The target is an RNA polymerase sigma-70 region 2 domain-containing protein from Actinomycetota.

Target sequence: MRWLEELRAEGHVREAAIARLHALLLRAAHFEVGRRRAAHPHLRGDEFEDIAQQSADDALLAVLAKLDDFRGDSQFTTWTYKFALLEAAVSLRRRAWQGREIPVDAEAWTRLEKATGGSPAGRSSELS

Starting minibinder: MEEPLEISIEFEEGDKSLLIILTRRKDGKVYAALVKMDDDTLEEDMSERELGRFKSNKELLEFAEKIKKLKTMEEAEKFVEDKAKKA

Co-folded model of the target and the binder:
């Protein structure tokens, strides 16, 4: 799959690529929100679905706005997955604040850390 | 208590990729998300394993360094799964 070429194309090619990227980001957002549910017991199930949808939409917009920032240090889908991860974490924290006057203890910021390695079989990257 | 730490490690084999996301929470519990993607078929498989408690963020960093030295997606996934079975 030639993600960058298709996302930079025109017309139906680009539209199809955007739809595929959005579907990936939505599945990623659902996964990331789901595995964080235990840390947010004050949120209801419908709120988690809203967060997943919002996170996927926001991640898509951010990816499209930052296509020129992709360095090719990883596969494109790995790079874009990290946008969904970030948006899910931010949205969950934002919902916790909006729904409460007294802060609930929340997890500290998650840091993504670039790991060393350059082997063909293993590598790490940061969001750029 | 140390701040939570999250590390990502990536493997690529042709159109397939494995993203391993290691998270150590404030209570020391470590989780590994295994995110497999195929750029050609567009299939994804996303799962999580509990790895038990690590005494420090340094232990997580050392564990991550071991994973980075593995050569294949299959080796990396098995390494994480074996750790989860011992937890």
């Amino acid at each position: 799959m030639r993600w960058l070429e298709e996302l930079r194309a025109e017309g139906h090619v680009r539209e199809a690529a955007i739809a595929r990227l959005h579907a990936l980001l939505l599945r990623a957002a659902h996964f990331e929100v789901g595995r964080r549910r235990a840390a947010h017991p004050h949120l209801r199930g419908d709120e988690f679905e809203d967060i997943a949808q919002q996170s996927a939409d926001d991640a898509l917009l951010a990816v499209l706005a930052k296509l020129d920032d992709f360095r090719g240090d990883s596969q494109f889908t790995t790079w874009t997955y990290k946008f969904a991860l970030l948006e899910a974490a931010v949205s969950l924290r934002r919902r916790a604040w909006q729904g409460r006057e007294i802060p609930v203890d929340a997890e500290a910021w998650t840091r993504l850390e670039k790991a060393t390695g350059g082997s063909p079989a293993g590598r790490s990257s940061e969001l750029s | 208590m140390e701040e939570p730490l999250e590390i990502s490690i990536e493997f690529e084999e042709g159109d397939k990729s494995l993203l391993i996301i290691l998270t150590r929470r404030k209570d020391g519990k470590v989780y590994a998300a295994l995110v497999k993607m195929d750029d050609d078929t567009l299939e994804e498989d996303m799962s999580e394993r509990e790895l038990g408690r690590f005494k420090s963020n340094k232990e997580l960093l050392e564990f991550a360094e071991k994973i980075k030295k593995l050569k294949t997606m299959e080796e990396a996934e098995k390494f994480v799964e074996d750790k989860a079975k011992k937890a």

Every structure and outcome here comes from computation, so stronger or weaker binding is always a prediction and never a measurement.

Problem: Is the Glu12Asp mutant predicted to bind more strongly or more weakly than the starting design?

Solution: Neither; about equal. Glu12, on the binder's first strand, rests against the target's loop residues Ser74 and Gln75 and hydrogen-bonds to the Gln75 backbone. Aspartate keeps the charge but is a carbon shorter and only grazes them, which suggests those contacts contribute little. The starting design remains the current lead.

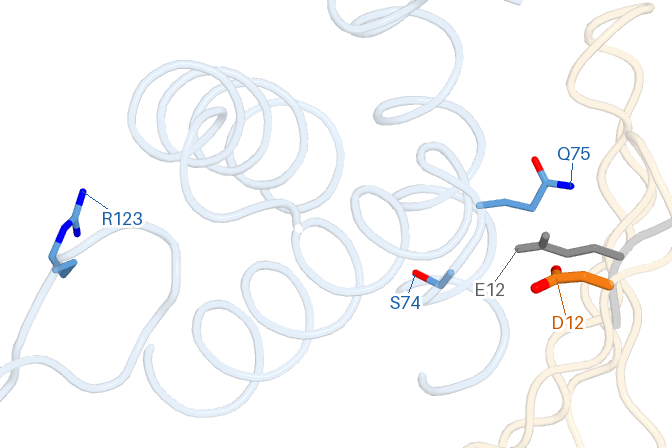
Glu12Asp near target Ser74, Gln75 and Arg123, with the old side chain gray, the new one orange and target residues blue. The close-ups each come from a single predicted structure, whose polar contacts are dashed; only those that persist from model to model count as bonds in the text.

Problem: What is the expected affinity change for Glu3Pro?

Solution: An increase. Neither residue makes lasting contact with the target from this loop near the binder's N-terminus, although binder Glu6 gains a contact with target Leu85. Proline restricts the backbone and may steady the start of the first strand. This mutant becomes the current lead.

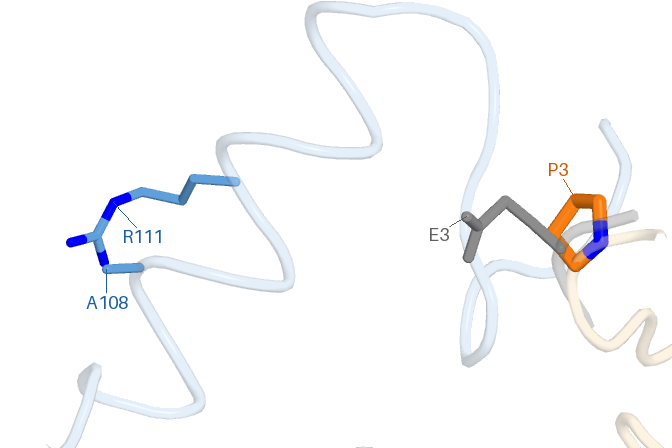
Glu3Pro with target Ala108 and Arg111.

Problem: Is the predicted effect of Ala33Phe on affinity positive, negative or null?

Solution: Strongly negative. Ala33, on the binder's third strand, fits against Phe31 and Arg35 of a target helix. With phenylalanine there, no reliable binding arrangement emerges, probably because the ring needs far more room than a methyl group. Alanine stays.

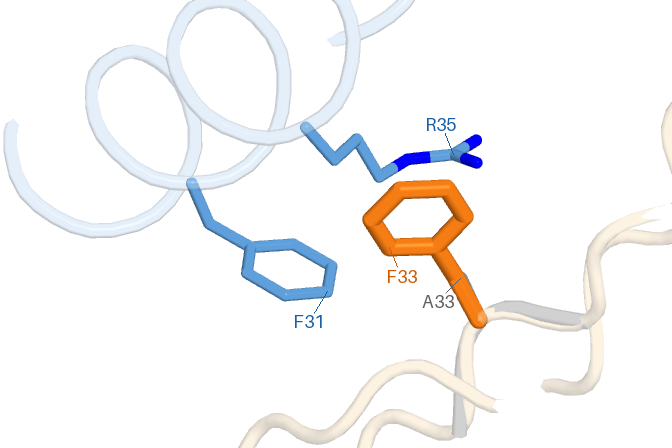
Ala33Phe overlaid on the earlier design's pose, beside target Phe31 and Arg35.

Problem: What is the call on Asp15Asn: keep, cut or indifferent?

Solution: Cut; predicted binding worsens sharply. Both versions of this binder loop residue only brush target Gln75, so local contacts don't explain the drop. The binder shifts, bringing its Arg25 near the like-charged target Arg35. Its Glu6, Ala33 and Asp39 also lose their contacts with target Leu85, Arg35 and Gln75, respectively.

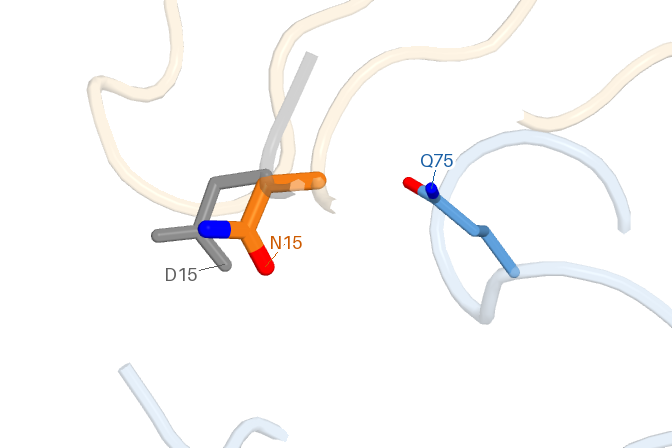
Asp15Asn next to target Gln75.

Problem: Would the binder be expected to bind better or worse after Glu12Met/Lys16Arg/Asp40Leu?

Solution: Worse. Met12 still lies against target Ser74 and Gln75 but drops the hydrogen bond. On the second strand, Arg16 loses the backbone hydrogen bond that Lys16 makes to Gln75, while loop residue Leu40 gives up a salt bridge to target Arg2. Binder Glu10 also trades its salt bridge with target Lys82 for hydrogen bonds to Gln75 and Thr78. The lost charge pairs may matter, but no single edit can be blamed, and none is kept.

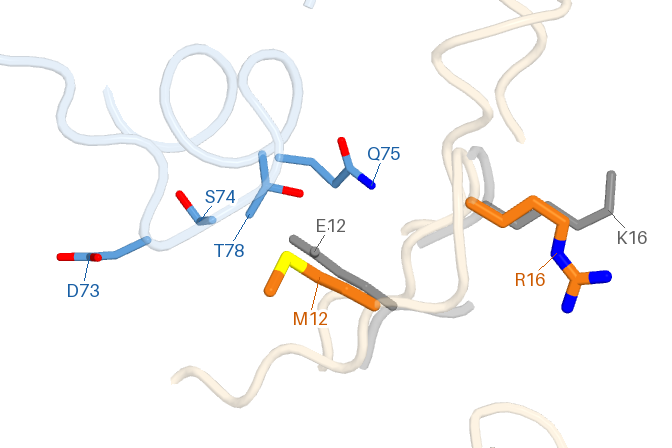
Glu12Met and Lys16Arg with target Asp73, Ser74, Gln75 and Thr78.

Problem: Which word fits the predicted binding of Lys16His/Leu19Tyr/Val35Asp, stronger or weaker?

Solution: Much weaker, with no dependable model of the complex. In the current lead, Lys16 bonds through its backbone to target Gln75, Leu19 on the second strand meets target Thr78 and Tyr81, and Val35 on the third also meets Tyr81. Tyrosine could crowd this patch, and aspartate would put a charge against an aromatic ring, though the effects can't be separated. All three edits are dropped.

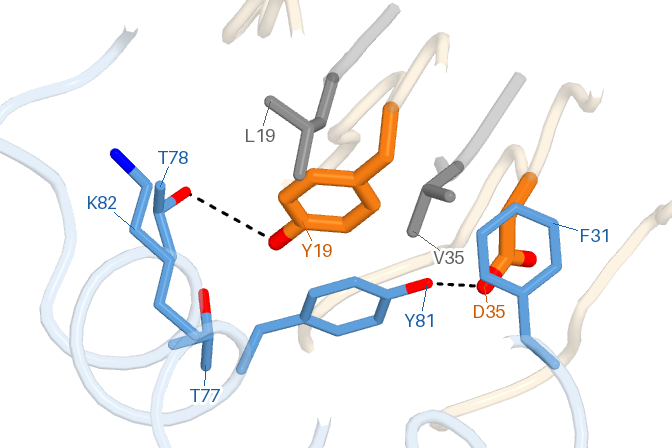
Leu19Tyr and Val35Asp among target Phe31, Thr77, Thr78, Tyr81 and Lys82.

Problem: How is affinity expected to change with Asp15Thr/Thr23Asp/Met37Ser?

Solution: It falls steeply, and the binder finds no convincing placement. Binder Asp15 and Thr23 only skim target Gln75 and Arg35, whereas Met37 reaches from the third strand to target Leu24, Thr77 and Thr78. Serine is probably too short to fill that space. Yet changing Asp15 alone also does damage, so Met37Ser need not be the cause. The current lead stands.

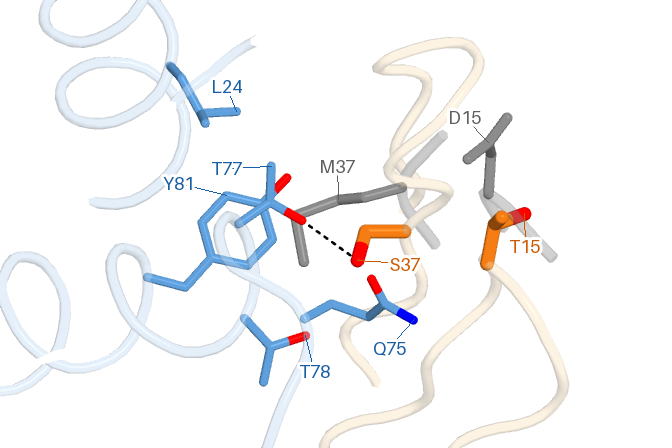
Met37Ser and Asp15Thr with target Leu24, Gln75, Thr77, Thr78 and Tyr81.

Problem: Does Glu10Gln/Glu12Ile/Asp15Glu have a positive, negative or null effect on computed affinity?

Solution: Negative, by a wide margin, and the complex can't be modelled with confidence. Binder Glu10, on the first strand, normally lies on target Thr78 and pairs with Lys82, a salt bridge that neutral glutamine cannot make. Isoleucine cannot reproduce Glu12's side-chain hydrogen bond to target Gln75, and the sensitive Asp15 changes too. Any of these could contribute, and the set is discarded.

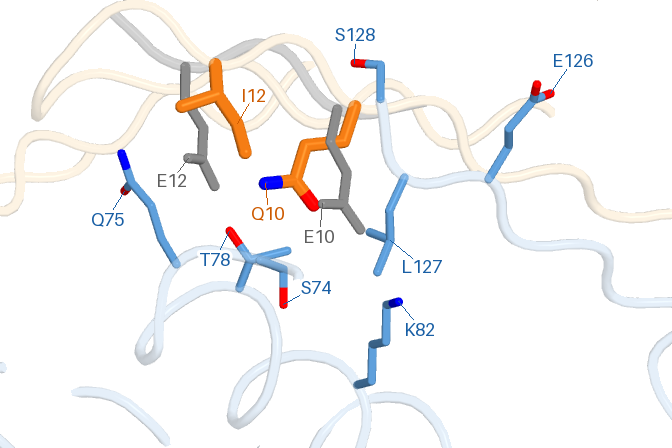
Glu10Gln and Glu12Ile near target Ser74, Gln75, Thr78 and Lys82.

Problem: Keep, cut or indifferent on Glu48Met?

Solution: Cut; modelled binding is far poorer. Glu48, in a binder loop, both leans on target Arg35 and forms a salt bridge with it. Methionine preserves only the leaning, so the charge appears to be what counts. The binder moves, and its Glu6 and Leu19 leave target Leu85 and Thr78. New contacts, from binder Thr23 to Arg35 and binder Leu42 to target Met1, don't compensate.

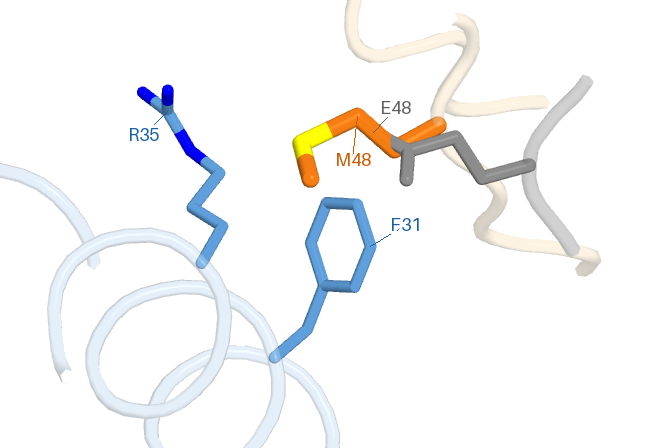
Glu48Met beside target Phe31 and Arg35.

Problem: After Glu12Asp/Asp40Leu/Lys68His, should the model bind better or worse?

Solution: Far worse, with no trustworthy binding position. Glu12Asp alone made little difference in the starting design, which points to the other edits or the combination. Leu40 cannot keep Asp40's salt bridge to target Arg2, and it appeared in an earlier weakened mutant. Lys68, on a binder helix, has no stable target contact at this stage, but its edit can't be ruled out. Nothing carries forward.

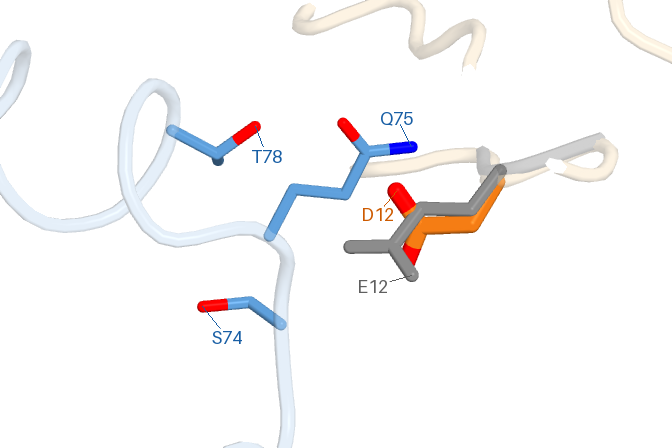
Glu12Asp overlaid on the earlier design's pose, with target Ser74, Gln75 and Thr78.

Problem: Stronger or weaker: what is the prediction for Glu6Phe?

Solution: Much weaker. From the binder's first strand, Glu6 forms salt bridges with target Arg35 and Arg36 and touches Leu85. Phenylalanine might suit the leucine, but it brings bulk and no negative charge to the arginines, which may be why no credible complex results. Glutamate stays.

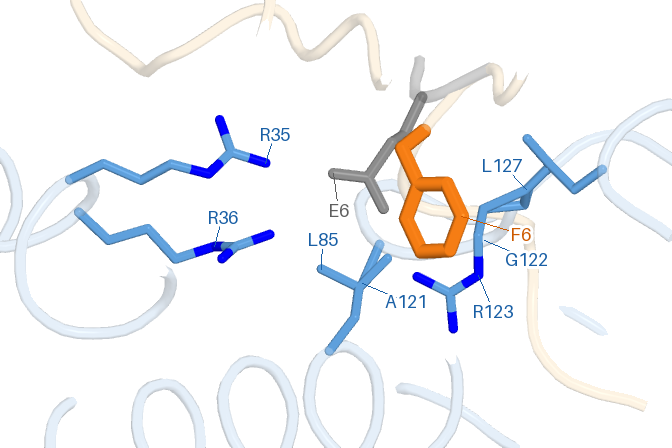
Glu6Phe overlaid on the earlier design's pose, near target Arg35, Arg36 and Leu85.

Problem: What change in affinity is expected from Glu10Gly?

Solution: A large decrease. Glycine has no side chain to take over the contact with target Thr78 or the salt bridge to Lys82, and the binder settles differently. Glycine also tends to destabilize strands, so both lost contacts and a looser backbone may be involved. The edit is dropped.

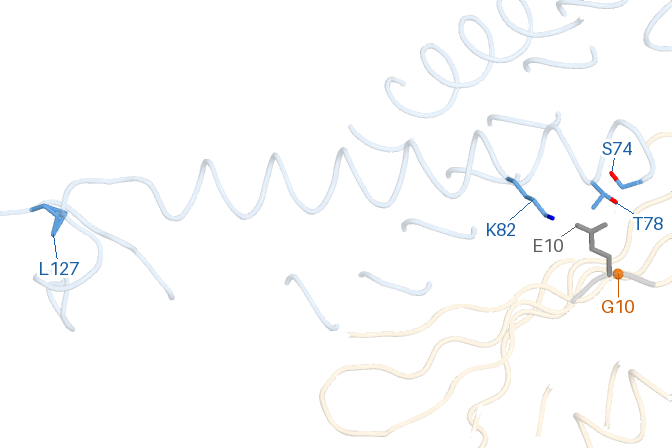
Glu10Gly with target Ser74, Thr78, Lys82 and Leu127.

Problem: Positive, negative or null: how does Ser17Tyr affect predicted affinity?

Solution: Heavily negative. Ser17, on the binder's second strand, hydrogen-bonds to target Thr78, and the mutant's placement is left uncertain. Tyrosine also has a hydroxyl, but carries it at the far end of a ring that likely won't fit so close to the target helix. Serine is retained.

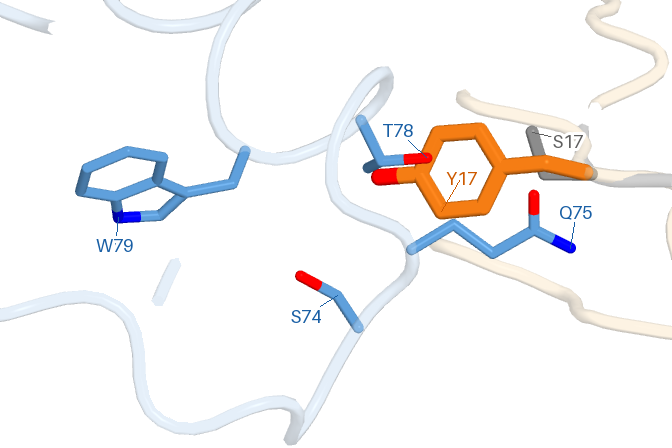
Ser17Tyr overlaid on the earlier design's pose, by target Ser74, Gln75, Thr78 and Trp79.

Problem: Where does Glu6Ser land: keep, cut or indifferent?

Solution: Cut; computed binding drops a long way. Serine loses the contacts with target Arg35, Arg36 and Leu85 and merely brushes Ser125 and Glu126. As the binder shifts, its Ala33 and Asp39 part from target Arg35 and Gln75. Since small and large neutral replacements both fare badly, the missing charge is the likeliest common cause.

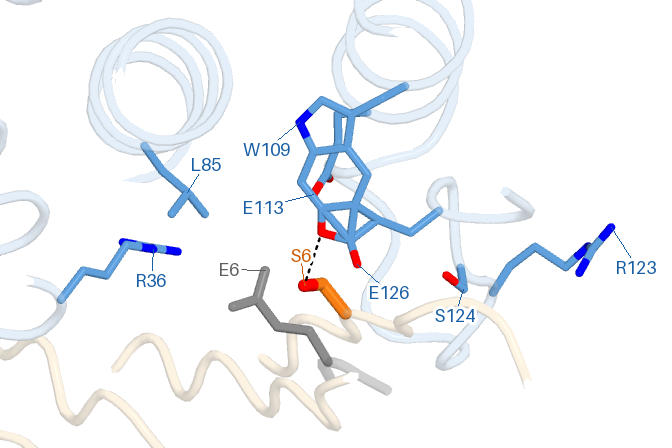
Glu6Ser among target Arg36, Leu85, Trp109 and Glu126.

Problem: Is the binder predicted to bind better or worse after Leu42Val/Glu44Pro/Met46Glu?

Solution: Better. The binder repositions, and on its fourth strand Val42 exchanges leucine's contacts with target Trp3 and Arg20 for Leu24 and Tyr81, adding a backbone hydrogen bond to Arg27. Pro44 gives up a salt bridge to Arg27 but lays its ring against that residue and Phe31. In the following loop, Glu46 keeps only Phe31 of the target residues methionine touches, losing Arg27, Ala28 and Tyr81.

Farther off, binder Glu6 gains backbone hydrogen bonding with target Trp109 and a contact with Thr110. That strand pairing and the new nonpolar fit may outweigh the costs: Glu6 leaves Leu85 and nears the like-charged target Glu32, while binder Leu19 and Ile21 lose target Thr78 and Tyr81, respectively. The credit belongs to the edits as a set, and this mutant becomes the current lead.

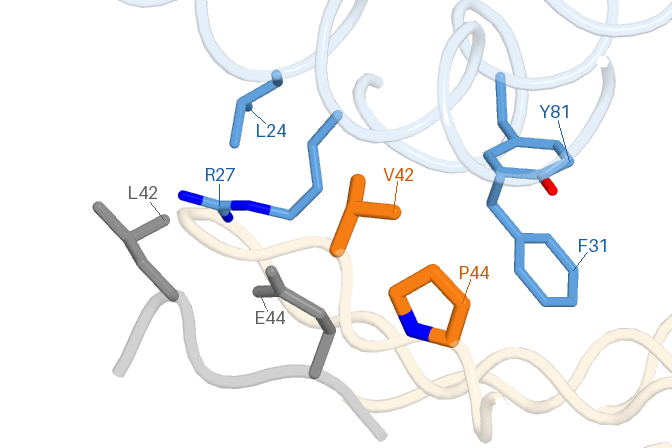
Leu42Val and Glu44Pro with target Leu24, Arg27, Phe31 and Tyr81, the old binder overlaid on the new pose.

Problem: Is predicted binding stronger or weaker with Glu6Gln/Asp40Asn/Asp45Tyr?

Solution: Much weaker. Gln6 hydrogen-bonds to target Arg36 and touches Leu85, but loses glutamate's salt bridges and its backbone pairing with target Trp109 and Arg111. Binder Ile9 and Glu10 also come away from target Ala115 and Lys114. In the binder's loops, Asn40 swaps faint contacts with target Leu24 and Thr77 for Met1, and Tyr45, like aspartate, hardly reaches target Phe31. The earlier mutants make Glu6Gln the main suspect, though it isn't isolated here. The current lead holds.

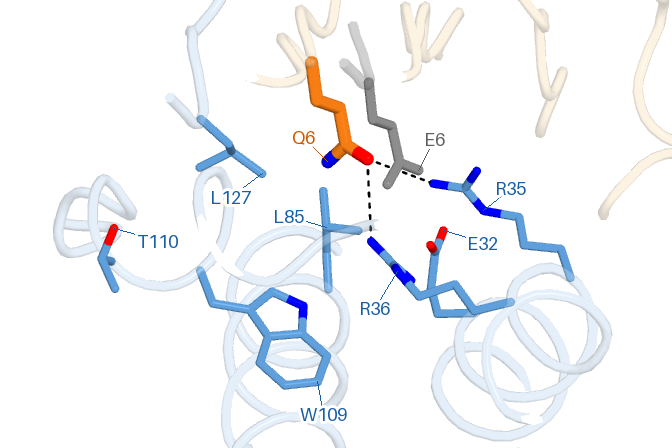
Glu6Gln with target Glu32, Arg35, Arg36, Leu85, Trp109 and Thr110.

The best design overall carries Glu3Pro/Leu42Val/Glu44Pro/Met46Glu. Its interface is modelled with confidence, and it is predicted to bind far better than the starting design.

Final sequence: MEPPLEISIEFEEGDKSLLIILTRRKDGKVYAALVKMDDDTVEPDESERELGRFKSNKELLEFAEKIKKLKTMEEAEKFVEDKAKKA

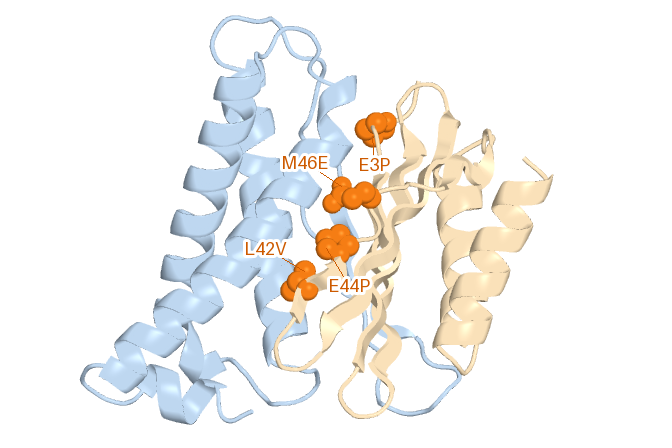
The final complex, with the target pale blue, the binder pale orange and side chains that differ from the start shown as orange spheres.

For this target, the predictions favor acidic side chains facing its basic ones: binder Glu6 at Arg35 and Arg36, Glu48 at Arg35, and Glu10 at Lys82. In the best model, the binder's first strand also pairs with the target backbone from Trp109 to Ala115, and binder Lys68 forms a salt bridge with target Glu113.

Across target Leu24, Phe31, Thr78 and Tyr81, the favored surface is nonpolar, supplied by binder Leu19, Val35, Met37, Val42 and Pro44, the last two arriving together with Glu46. Close approaches appear to need small residues, namely binder Ala33 against Phe31 and Ser17 at Thr78. Binder Pro3 and Asp15 are also preferred despite making little or no contact. The predictions argue against aromatic rings in the tight spots, against neutralizing binder Glu6, Glu10 or Glu48 and, more tentatively, against placing a charge on the face that meets target Tyr81.